# Fitting a minibinder to a FecR C-terminal domain

This site on the bacterial FecR C-terminal domain-containing protein posed a mixed chemical problem. An exposed strand offered backbone groups for hydrogen bonding, while methionine and phenylalanine side chains lay among positively charged lysines. A binder had to cover nonpolar surface without leaving polar groups buried and unpaired.

Target sequence: MEYISWKDGYMQLNKATLTDVLKKIGRYYNIEFNYDAALNLQDQTCSGKLFLSDNLNDVLESFSKMTFLEYITMNDGVIYIDRPGKL

Starting minibinder, 63 residues: SEMIESFANFVLKHAKEEGKLKEPITEEILEKAMKVVAKYLAENPGDYDVDEVATQFLAAIKQ

This is the structural model for those sequences.
């Protein structure tokens, strides 16, 4: 089940895998994520509203708080995801 | 504990934005939310359901 509502400013998540959520964020903002397969993000899910805005950092901060992950943007524009304290 | 607090704050903010929590987010409210979050995550590892946690929290304070 997949949906985004730009008129309402959020992406509705219903047991969405973390990999699927990252793919949708990446497509919407035209960005690339990098993370270790050992994180098993495809086996973790989240549900709720992820509010979207012109400020990508706000979106990533919300996703980070929602899923217990950290992120850092590298000079090449790729966003690295890992467990807290690993980046 | 930092992770649970961060998630609890996210849940409480979400509940206020949806109009389901009318009280201000006080330390007492946050502490109650953190207990609900901790229990939920222990029972549902790897499943971060903000809506369900908010529902359980709101039920817990309905007294």
């Amino acid at each position: 089940m997949e949906y985004i509502s730009w008129k309402d400013g959020y992406m509705q998540l219903n047991k969405a895998t973390l990999t699927d959520v990252l793919k949708k964020i990446g497509r919407y903002y035209n960005i690339e994520f990098n993370y270790d397969a050992a994180l098993n993000l495809q086996d973790q899910t989240c549900s709720g509203k992820l509010f979207l805005s012109d400020n990508l950092n706000d979106v990533l901060e919300s996703f980070s708080k929602m899923t217990f992950l950290e992120y850092i943007t590298m000079n090449d524009g790729v966003i690295y995801i890992d467990r807290p304290g690993k980046l | 504990s930092e992770m649970i607090e961060s998630f609890a704050n996210f849940v409480l903010k979400h509940a206020k934005e949806e109009g389901k929590l009318k009280e201000p987010i006080t330390e007492e409210i946050l502490e109650k939310a953190m207990k609900v979050v901790a229990k939920y995550l222990a029972e549902n590892p790897g499943d971060y359901d903000v809506d369900e946690v908010a529902t359980q929290f709101l039920a817990a304070i309905k007294q």

All structures and binding outcomes here were computed, with no experiment behind them. Each design was made from the best so far, called the parent, and compared with it. Target residues are labelled as such, and all others belong to the binder.

## 1. Glu17Arg + Glu18Arg

With Glu17Arg + Glu18Arg, predicted binding deteriorated sharply relative to the starting design. In the first helix, Glu18 had formed a salt bridge with target Lys49, while Glu17 only grazed target Phe51. The variant could not be placed reliably, plausibly because reversing the charges turned attraction to the lysine into repulsion. The starting design remained the parent.

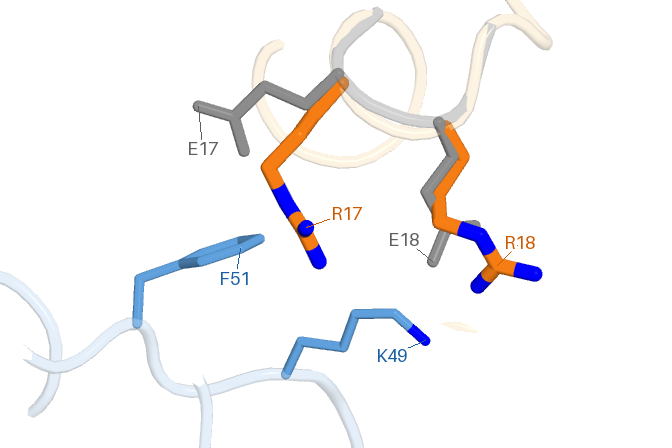
Glu17Arg + Glu18Arg overlaid on the parent's pose, with old side chains gray, new ones orange, and target Lys49 and Phe51 blue. The close-ups each come from a single predicted structure, whose polar contacts are dashed; some don't hold up in repeat predictions, and the text doesn't count them.

## 2. Tyr40Ile + Tyr48Gln

Once Tyr40Ile + Tyr48Gln was introduced, the modelled interaction weakened greatly. Tyr48, on the binder's strand, had made backbone hydrogen bonds with target Thr45 and Ser47. It also hydrogen-bonded to target Gln44 and rested against target Cys46, Thr67 and Phe68. Tyr40, in the second helix, merely brushed target Lys15. No dependable complex emerged, and losing the Tyr48 ring seemed the likelier cause. Neither substitution was kept.

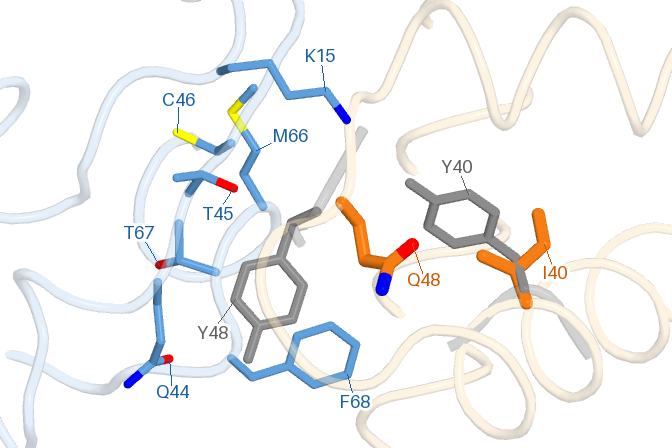
Tyr40Ile + Tyr48Gln overlaid on the parent's pose near target Lys15, Gln44, Cys46 and Thr67.

## 3. Tyr40Ile + Asp51Gly

The Tyr40Ile + Asp51Gly variant was predicted to bind far less tightly than the parent, and was dropped. Asp51, in the third helix, had only skimmed target Gln12, Ser47 and Gly48, and Tyr40 was similarly peripheral. These contacts did not explain why no reliable pose was found, although glycine can destabilize a helix.

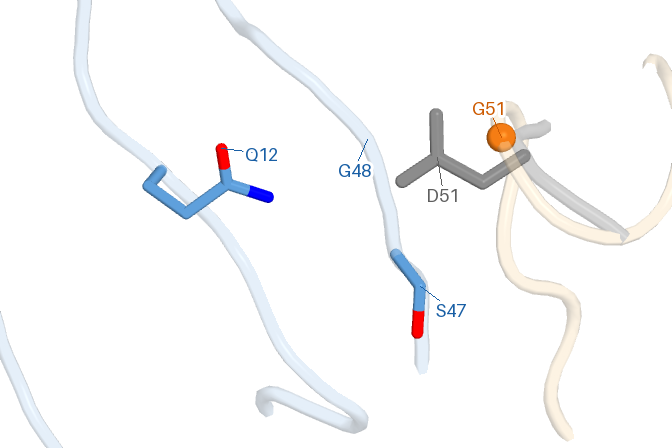
Asp51Gly overlaid on the parent's pose beside target Gln12, Ser47 and Gly48.

## 4. Gly46Leu + Asp47Asn

The computed verdict on Gly46Leu + Asp47Asn was greatly reduced binding. Gly46, in the loop before the strand, had shared a backbone hydrogen bond with target Thr45. Asp47 bonded to that same threonine and formed a salt bridge with target Lys15. Asparagine lacks the charge for that bridge, and leucine restricts a backbone more than glycine does. Either could have left the complex ill-defined, and the parent stayed.

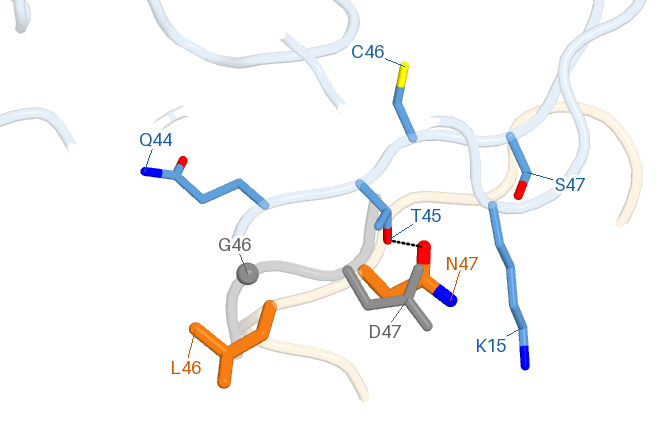
Gly46Leu + Asp47Asn with target Lys15, Gln44 and Thr45.

## 5. Met3Lys + Phe7Tyr

For Met3Lys + Phe7Tyr, predicted binding fell far below the parent's. Both first-helix residues had covered nonpolar surface, Met3 at target Phe68 and Pro84, and Phe7 at target Met66 and Phe68. The variant had no trustworthy placement and was set aside. Burying the new tyrosine hydroxyl may have been costly, but its effect could not be separated from the lysine's.

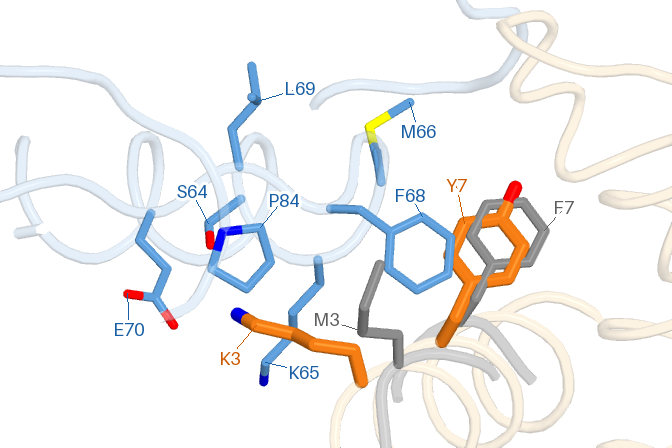
Met3Lys + Phe7Tyr with target Met66, Phe68 and Pro84.

## 6. Leu41Pro + Tyr48Phe

After Leu41Pro + Tyr48Phe was introduced, the computed interaction became much weaker. Leu41 had leaned on target Phe68 from the second helix, which proline would be expected to distort. Phenylalanine kept the ring at position 48 but removed the hydroxyl, a likely partner for target Gln44. With no credible complex to inspect, both explanations stayed open, and the pair was discarded.

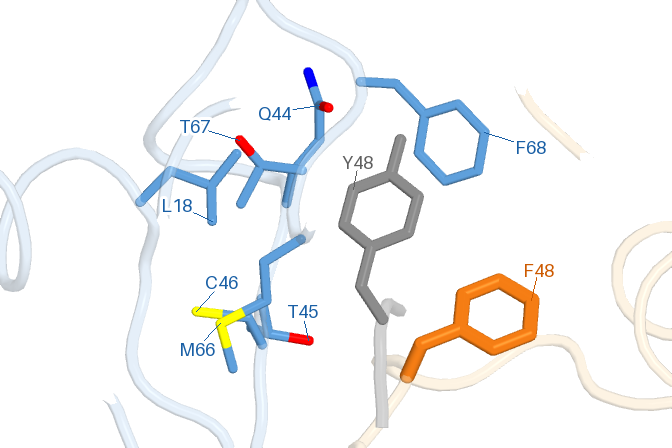
Tyr48Phe overlaid on the parent's pose among target Gln44, Cys46, Thr67 and Phe68.

## 7. Asp47Phe + Tyr48Asn

The Asp47Phe + Tyr48Asn variant was expected to hold the target much less tightly than the parent did. It removed both the charge facing target Lys15 and the ring lying against target Cys46, Thr67 and Phe68. No convincing pose remained, suggesting that the strand needed suitable side chains as well as backbone pairing. The parent was retained.

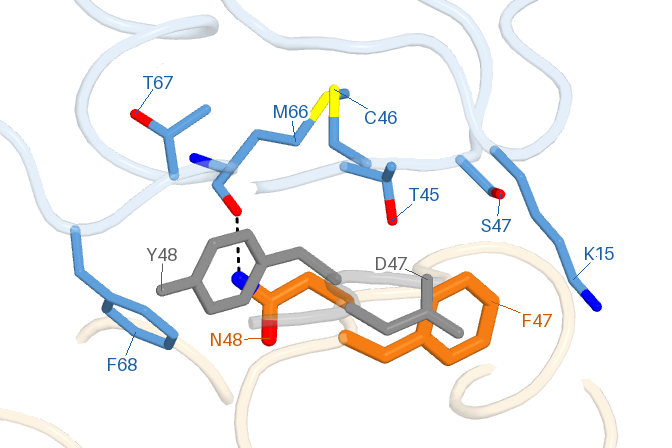
Asp47Phe + Tyr48Asn with target Lys15, Thr45, Cys46 and Thr67.

## 8. Val50Ala + Ile61Val

The verdict on Val50Ala + Ile61Val was improved predicted binding. Both positions lay in the third helix. Ala50 kept the backbone hydrogen bond with target Ser47 but gave up valine's contact with target Met66, while position 61 had no lasting target contact before or after.

Elsewhere, target Phe68 exchanged Phe7, Leu41 and Tyr48 for Glu2 and Ser6 as neighbors, and Ser6 gained a hydrogen bond to the backbone of target Lys65. Smaller side chains may have let the first helix settle differently, though neither substitution was tested alone. This design became the parent.

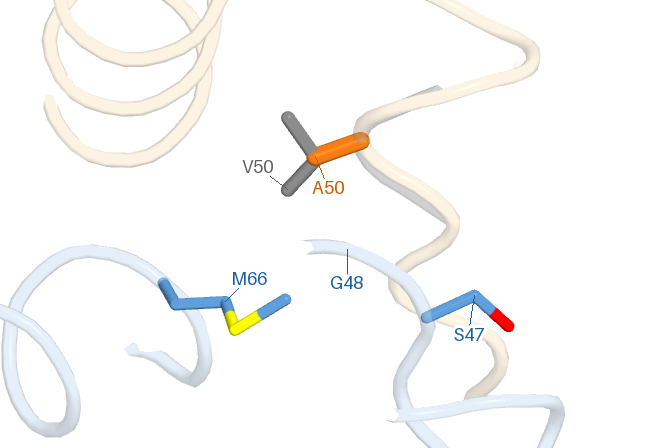
Val50Ala with target Ser47, Gly48 and Met66.

## 9. Glu18Asp + Tyr48Asn

With Glu18Asp + Tyr48Asn, modelled binding deteriorated severely relative to the new parent. Asp18 kept its charge but lost the salt bridge to target Lys49, probably for lack of reach. Asn48 preserved the strand pairing and found target Phe68 and the backbone of target Met66, but let go of target Gln44 and Thr67. The recently gained Glu2 and Ser6 contacts also vanished. Neither change went forward.

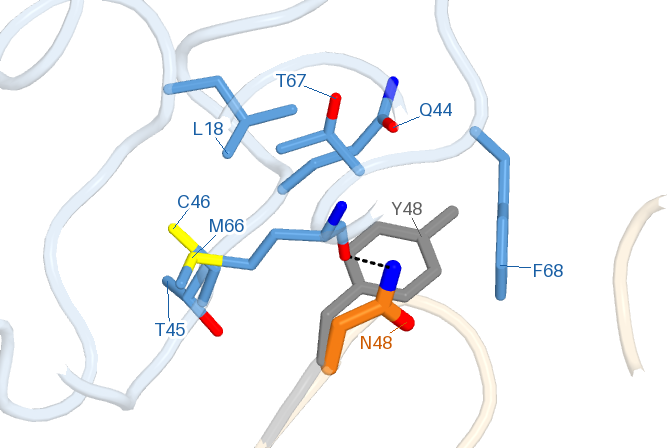
Tyr48Asn with target Gln44, Met66, Thr67 and Phe68.

## 10. His14Tyr + Glu17Ala

Once His14Tyr + Glu17Ala was introduced, the predicted interaction strengthened. In the first helix, Tyr14 preserved histidine's packing against target Gly48 and Lys49 and its hydrogen bond to that lysine's backbone. It also reached target Phe51, which position 17 stopped touching when shortened to alanine. An aromatic ring may have suited that phenylalanine better than a glutamate did, but the gain belonged to the pair, and both were carried forward.

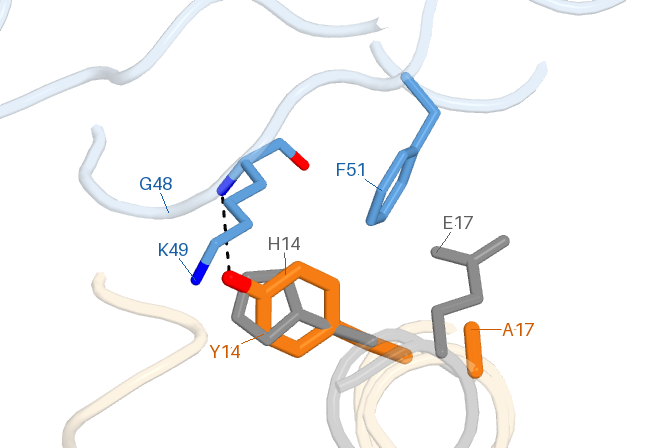
His14Tyr + Glu17Ala with target Gly48, Lys49 and Phe51.

## 11. Phe10Ile + Asp47Glu

The Phe10Ile + Asp47Glu variant was computed to bind far more loosely than the parent. Phe10 had stretched from the first helix across target Ser62, Lys65 and Met66, a surface that isoleucine probably covered less well. Glutamate kept the charge at position 47, but its extra length may have misaligned it with target Lys15 and Thr45. The variant lacked a reliable pose and was dropped.

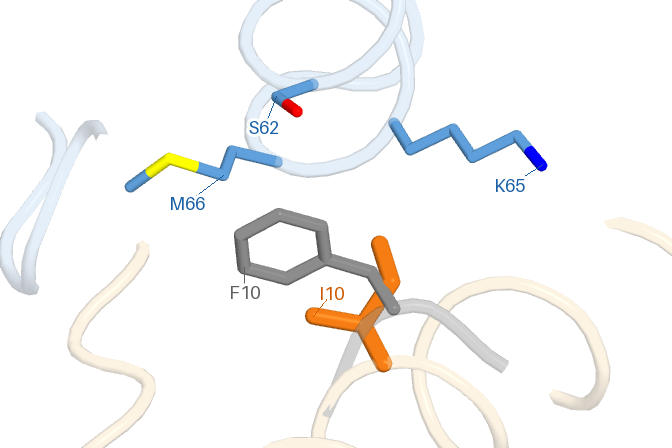
Phe10Ile with target Ser62, Lys65 and Met66.

## 12. Tyr14Met + Tyr48Glu

The modelled verdict on Tyr14Met + Tyr48Glu was much poorer binding. Methionine offered no hydroxyl for the backbone of target Lys49, and glutamate put a charge where a ring had met target Cys46 and Thr67. Losing two aromatic supports at once plausibly explained why no clear binding mode emerged. The parent kept both tyrosines.

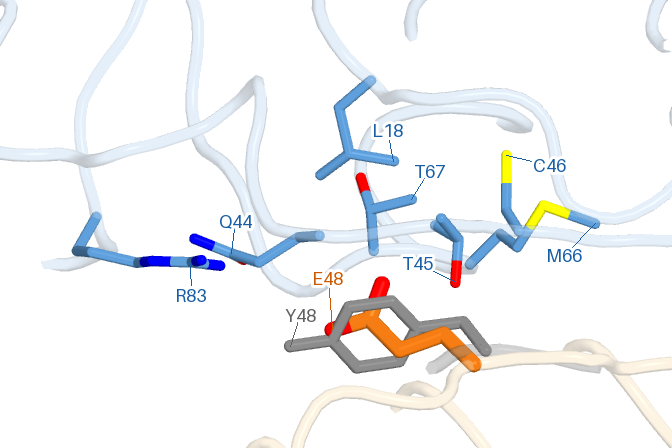
Tyr48Glu overlaid on the parent's pose near target Thr45, Cys46 and Thr67.

## 13. Gly46Tyr + Asp49Ser

For Gly46Tyr + Asp49Ser, predicted binding declined steeply from the parent's. Tyr46 retained the backbone bond with target Thr45 and added packing against target Gln44. On the strand, however, Ser49 scarcely reached target Ser47, where aspartate had rested. Farther away, Glu2 lost target Phe68 and Ser6 lost its bond to target Lys65. The added contact apparently could not offset these losses, and the parent stood.

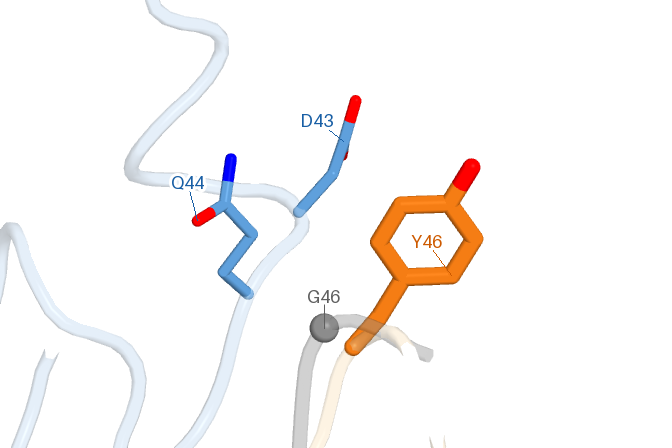
Gly46Tyr with target Asp43 and Gln44.

## 14. Ser6Tyr + Gly46His

With Ser6Tyr + Gly46His in place, the computed interaction weakened drastically. Ser6 had fitted against target Phe68 while bonding to the backbone of target Lys65, a close approach that tyrosine may have been too bulky to make. Histidine also replaced the flexible glycine opposite target Thr45. The complex could not be modelled with confidence, and neither substitution was adopted.

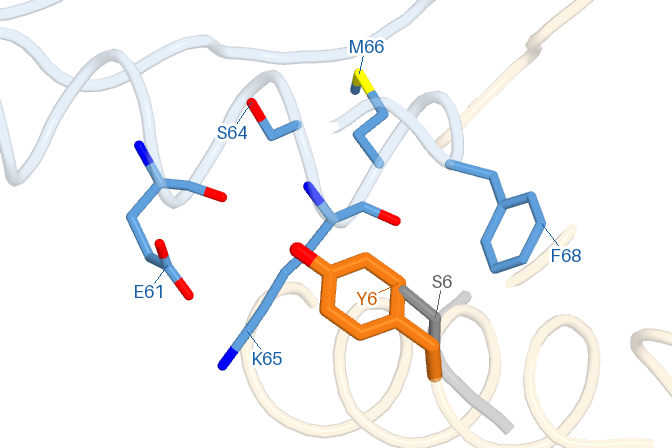
Ser6Tyr overlaid on the parent's pose beside target Ser64, Lys65 and Phe68.

## 15. Tyr14Phe + Asp47Glu

The Tyr14Phe + Asp47Glu variant was predicted to bind much less tightly than the parent. Phe14 stayed against target Gly48 and Lys49 but, lacking a hydroxyl, lost the hydrogen bond. It also left target Phe51, which Ala17 now touched. Glu47 lost both the salt bridge to target Lys15 and the hydrogen bond to target Thr45. Two conservative substitutions had thus removed specific polar contacts, and both were discarded.

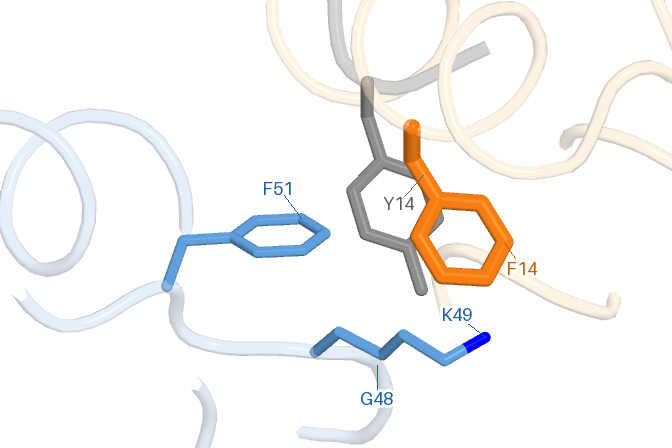
Tyr14Phe with target Gly48, Lys49 and Phe51.

## 16. Glu18Ala + Asp51Gln

The verdict on Glu18Ala + Asp51Gln was a large loss of predicted binding. Alanine could not replace the salt bridge to target Lys49, and glutamine removed a second negative charge at the interface rim, near target Gln12 and Gly48. No dependable pose resulted. The missing bridge was a reasonable suspect, consistent with designs 1 and 9. The parent was unchanged.

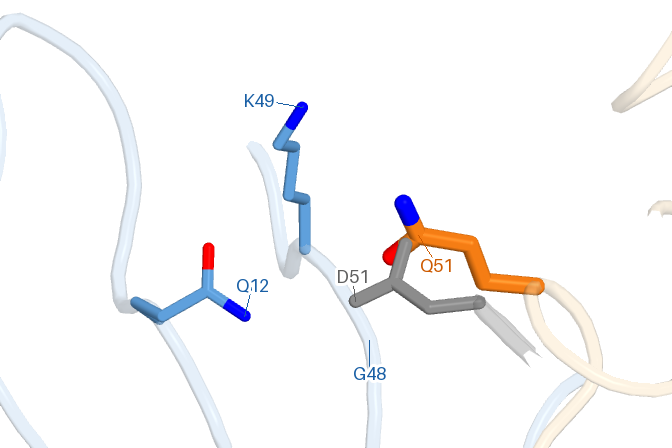
Asp51Gln with target Gln12, Gly48 and Lys49.

## 17. Met3Arg + Lys13Glu

With Met3Arg + Lys13Glu, predicted binding improved relative to the parent. Lys13, in the first helix, had held a positive charge close to target Lys65, and glutamate turned that encounter into a salt bridge. Arg3 still lay against target Phe68 and added a hydrogen bond to the backbone of target Thr67, as its long stem and polar tip allowed. Ala17 also gained contact with target Phe51. Either substitution could have driven the improvement, and this design became the parent.

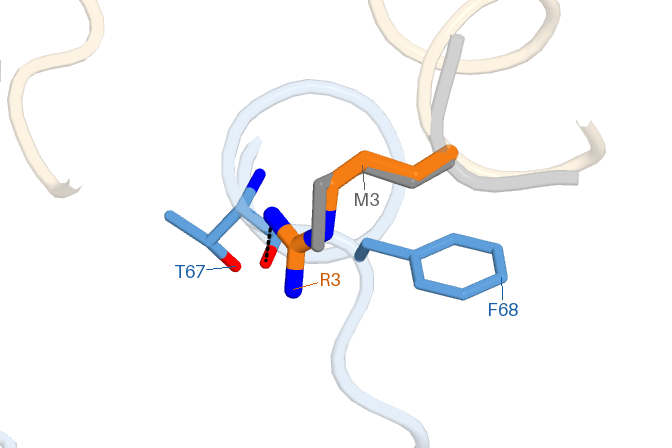
Met3Arg with target Thr67 and Phe68.

## 18. Tyr14Leu + Ala50Ser

Once Tyr14Leu + Ala50Ser was introduced, the modelled interaction weakened greatly. Leu14 still touched target Lys49 and Phe51 but lost target Gly48 and the hydrogen bond to the lysine's backbone. Ser50 added a bond to target Ser47, yet Arg3 and Ser6 lost theirs to the target backbone, and target Phe68 shifted from Glu2 back toward Phe7 and Leu41. This partial reversal of design 8 may have contributed, and the pair was rejected.

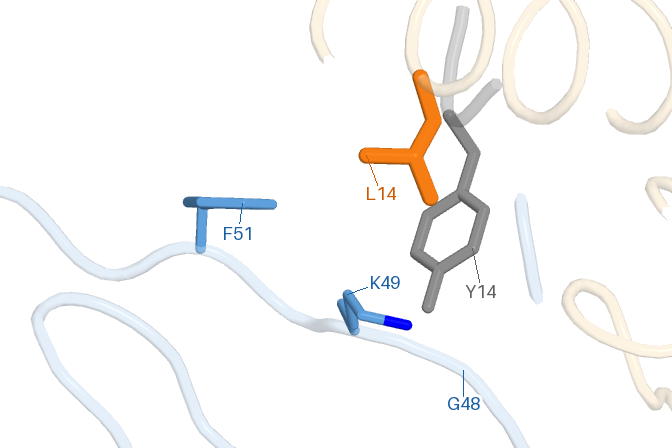
Tyr14Leu with target Gly48, Lys49 and Phe51.

## 19. Phe7Ile + Ala60Lys

The Phe7Ile + Ala60Lys variant was expected to bind far less tightly than the parent. Ile7 hardly reached target Met66, which the ring had covered, while position 60 in the third helix stayed off the interface. Hydrogen bonds from Arg3, Gly46 and Tyr48 to target Thr67, Thr45 and Gln44, respectively, disappeared. New contacts, including a bond from Tyr48 to the backbone of target Met66, apparently did not compensate. The parent was kept.

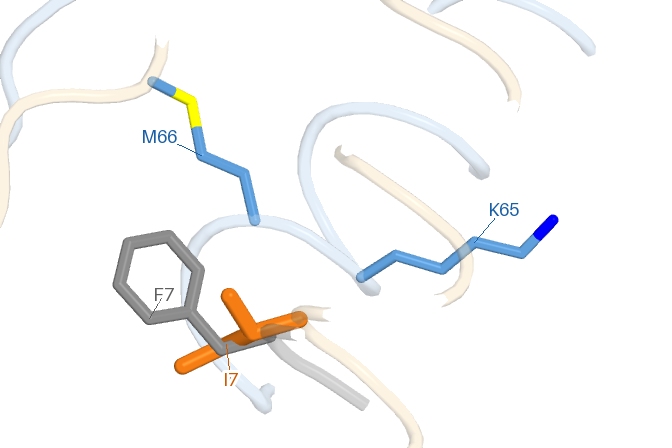
Phe7Ile with target Lys65 and Met66.

## What this target wants from a binder

Design 17 was the best overall, with predicted binding far better than that of the start. It carried Met3Arg + Lys13Glu + His14Tyr + Glu17Ala + Val50Ala + Ile61Val.

Final sequence: SERIESFANFVLEYAKAEGKLKEPITEEILEKAMKVVAKYLAENPGDYDADEVATQFLAAVKQ

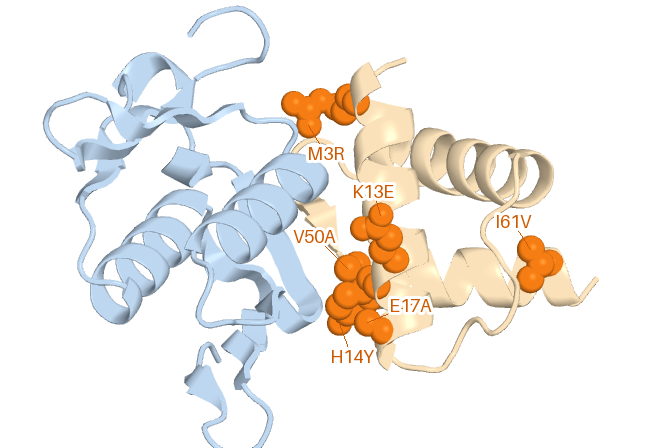
The whole final complex, with the target pale blue, the binder pale orange, and side chains that differ from the start as orange spheres.

Because substitutions always came in pairs, preferences at single positions remained inferences. The predictions favored a backbone paired with target Thr45 and Ser47 through Gly46, Tyr48 and a small Ala50. Along that stretch, they favored a short acid at position 47 for target Lys15, tyrosine at 48 for both packing and hydrogen bonding, and aspartate at 49.

On the first helix, they favored phenylalanines at 7 and 10 over target Met66, and tyrosine at 14, with alanine at 17, beside target Lys49 and Phe51. A long Arg3 and a small Ser6 each bonded to the target backbone near target Phe68. Glutamates at 13 and 18 met target Lys65 and Lys49.

The predictions disfavored designs that removed those rings, put bulk at position 6 or 46, replaced Asp51, or neutralized, reversed or resized the acids at 18 and 47. The preferred binder gave each of the site's lysines an acidic partner of suitable length while keeping its aromatic packing and backbone hydrogen bonds intact.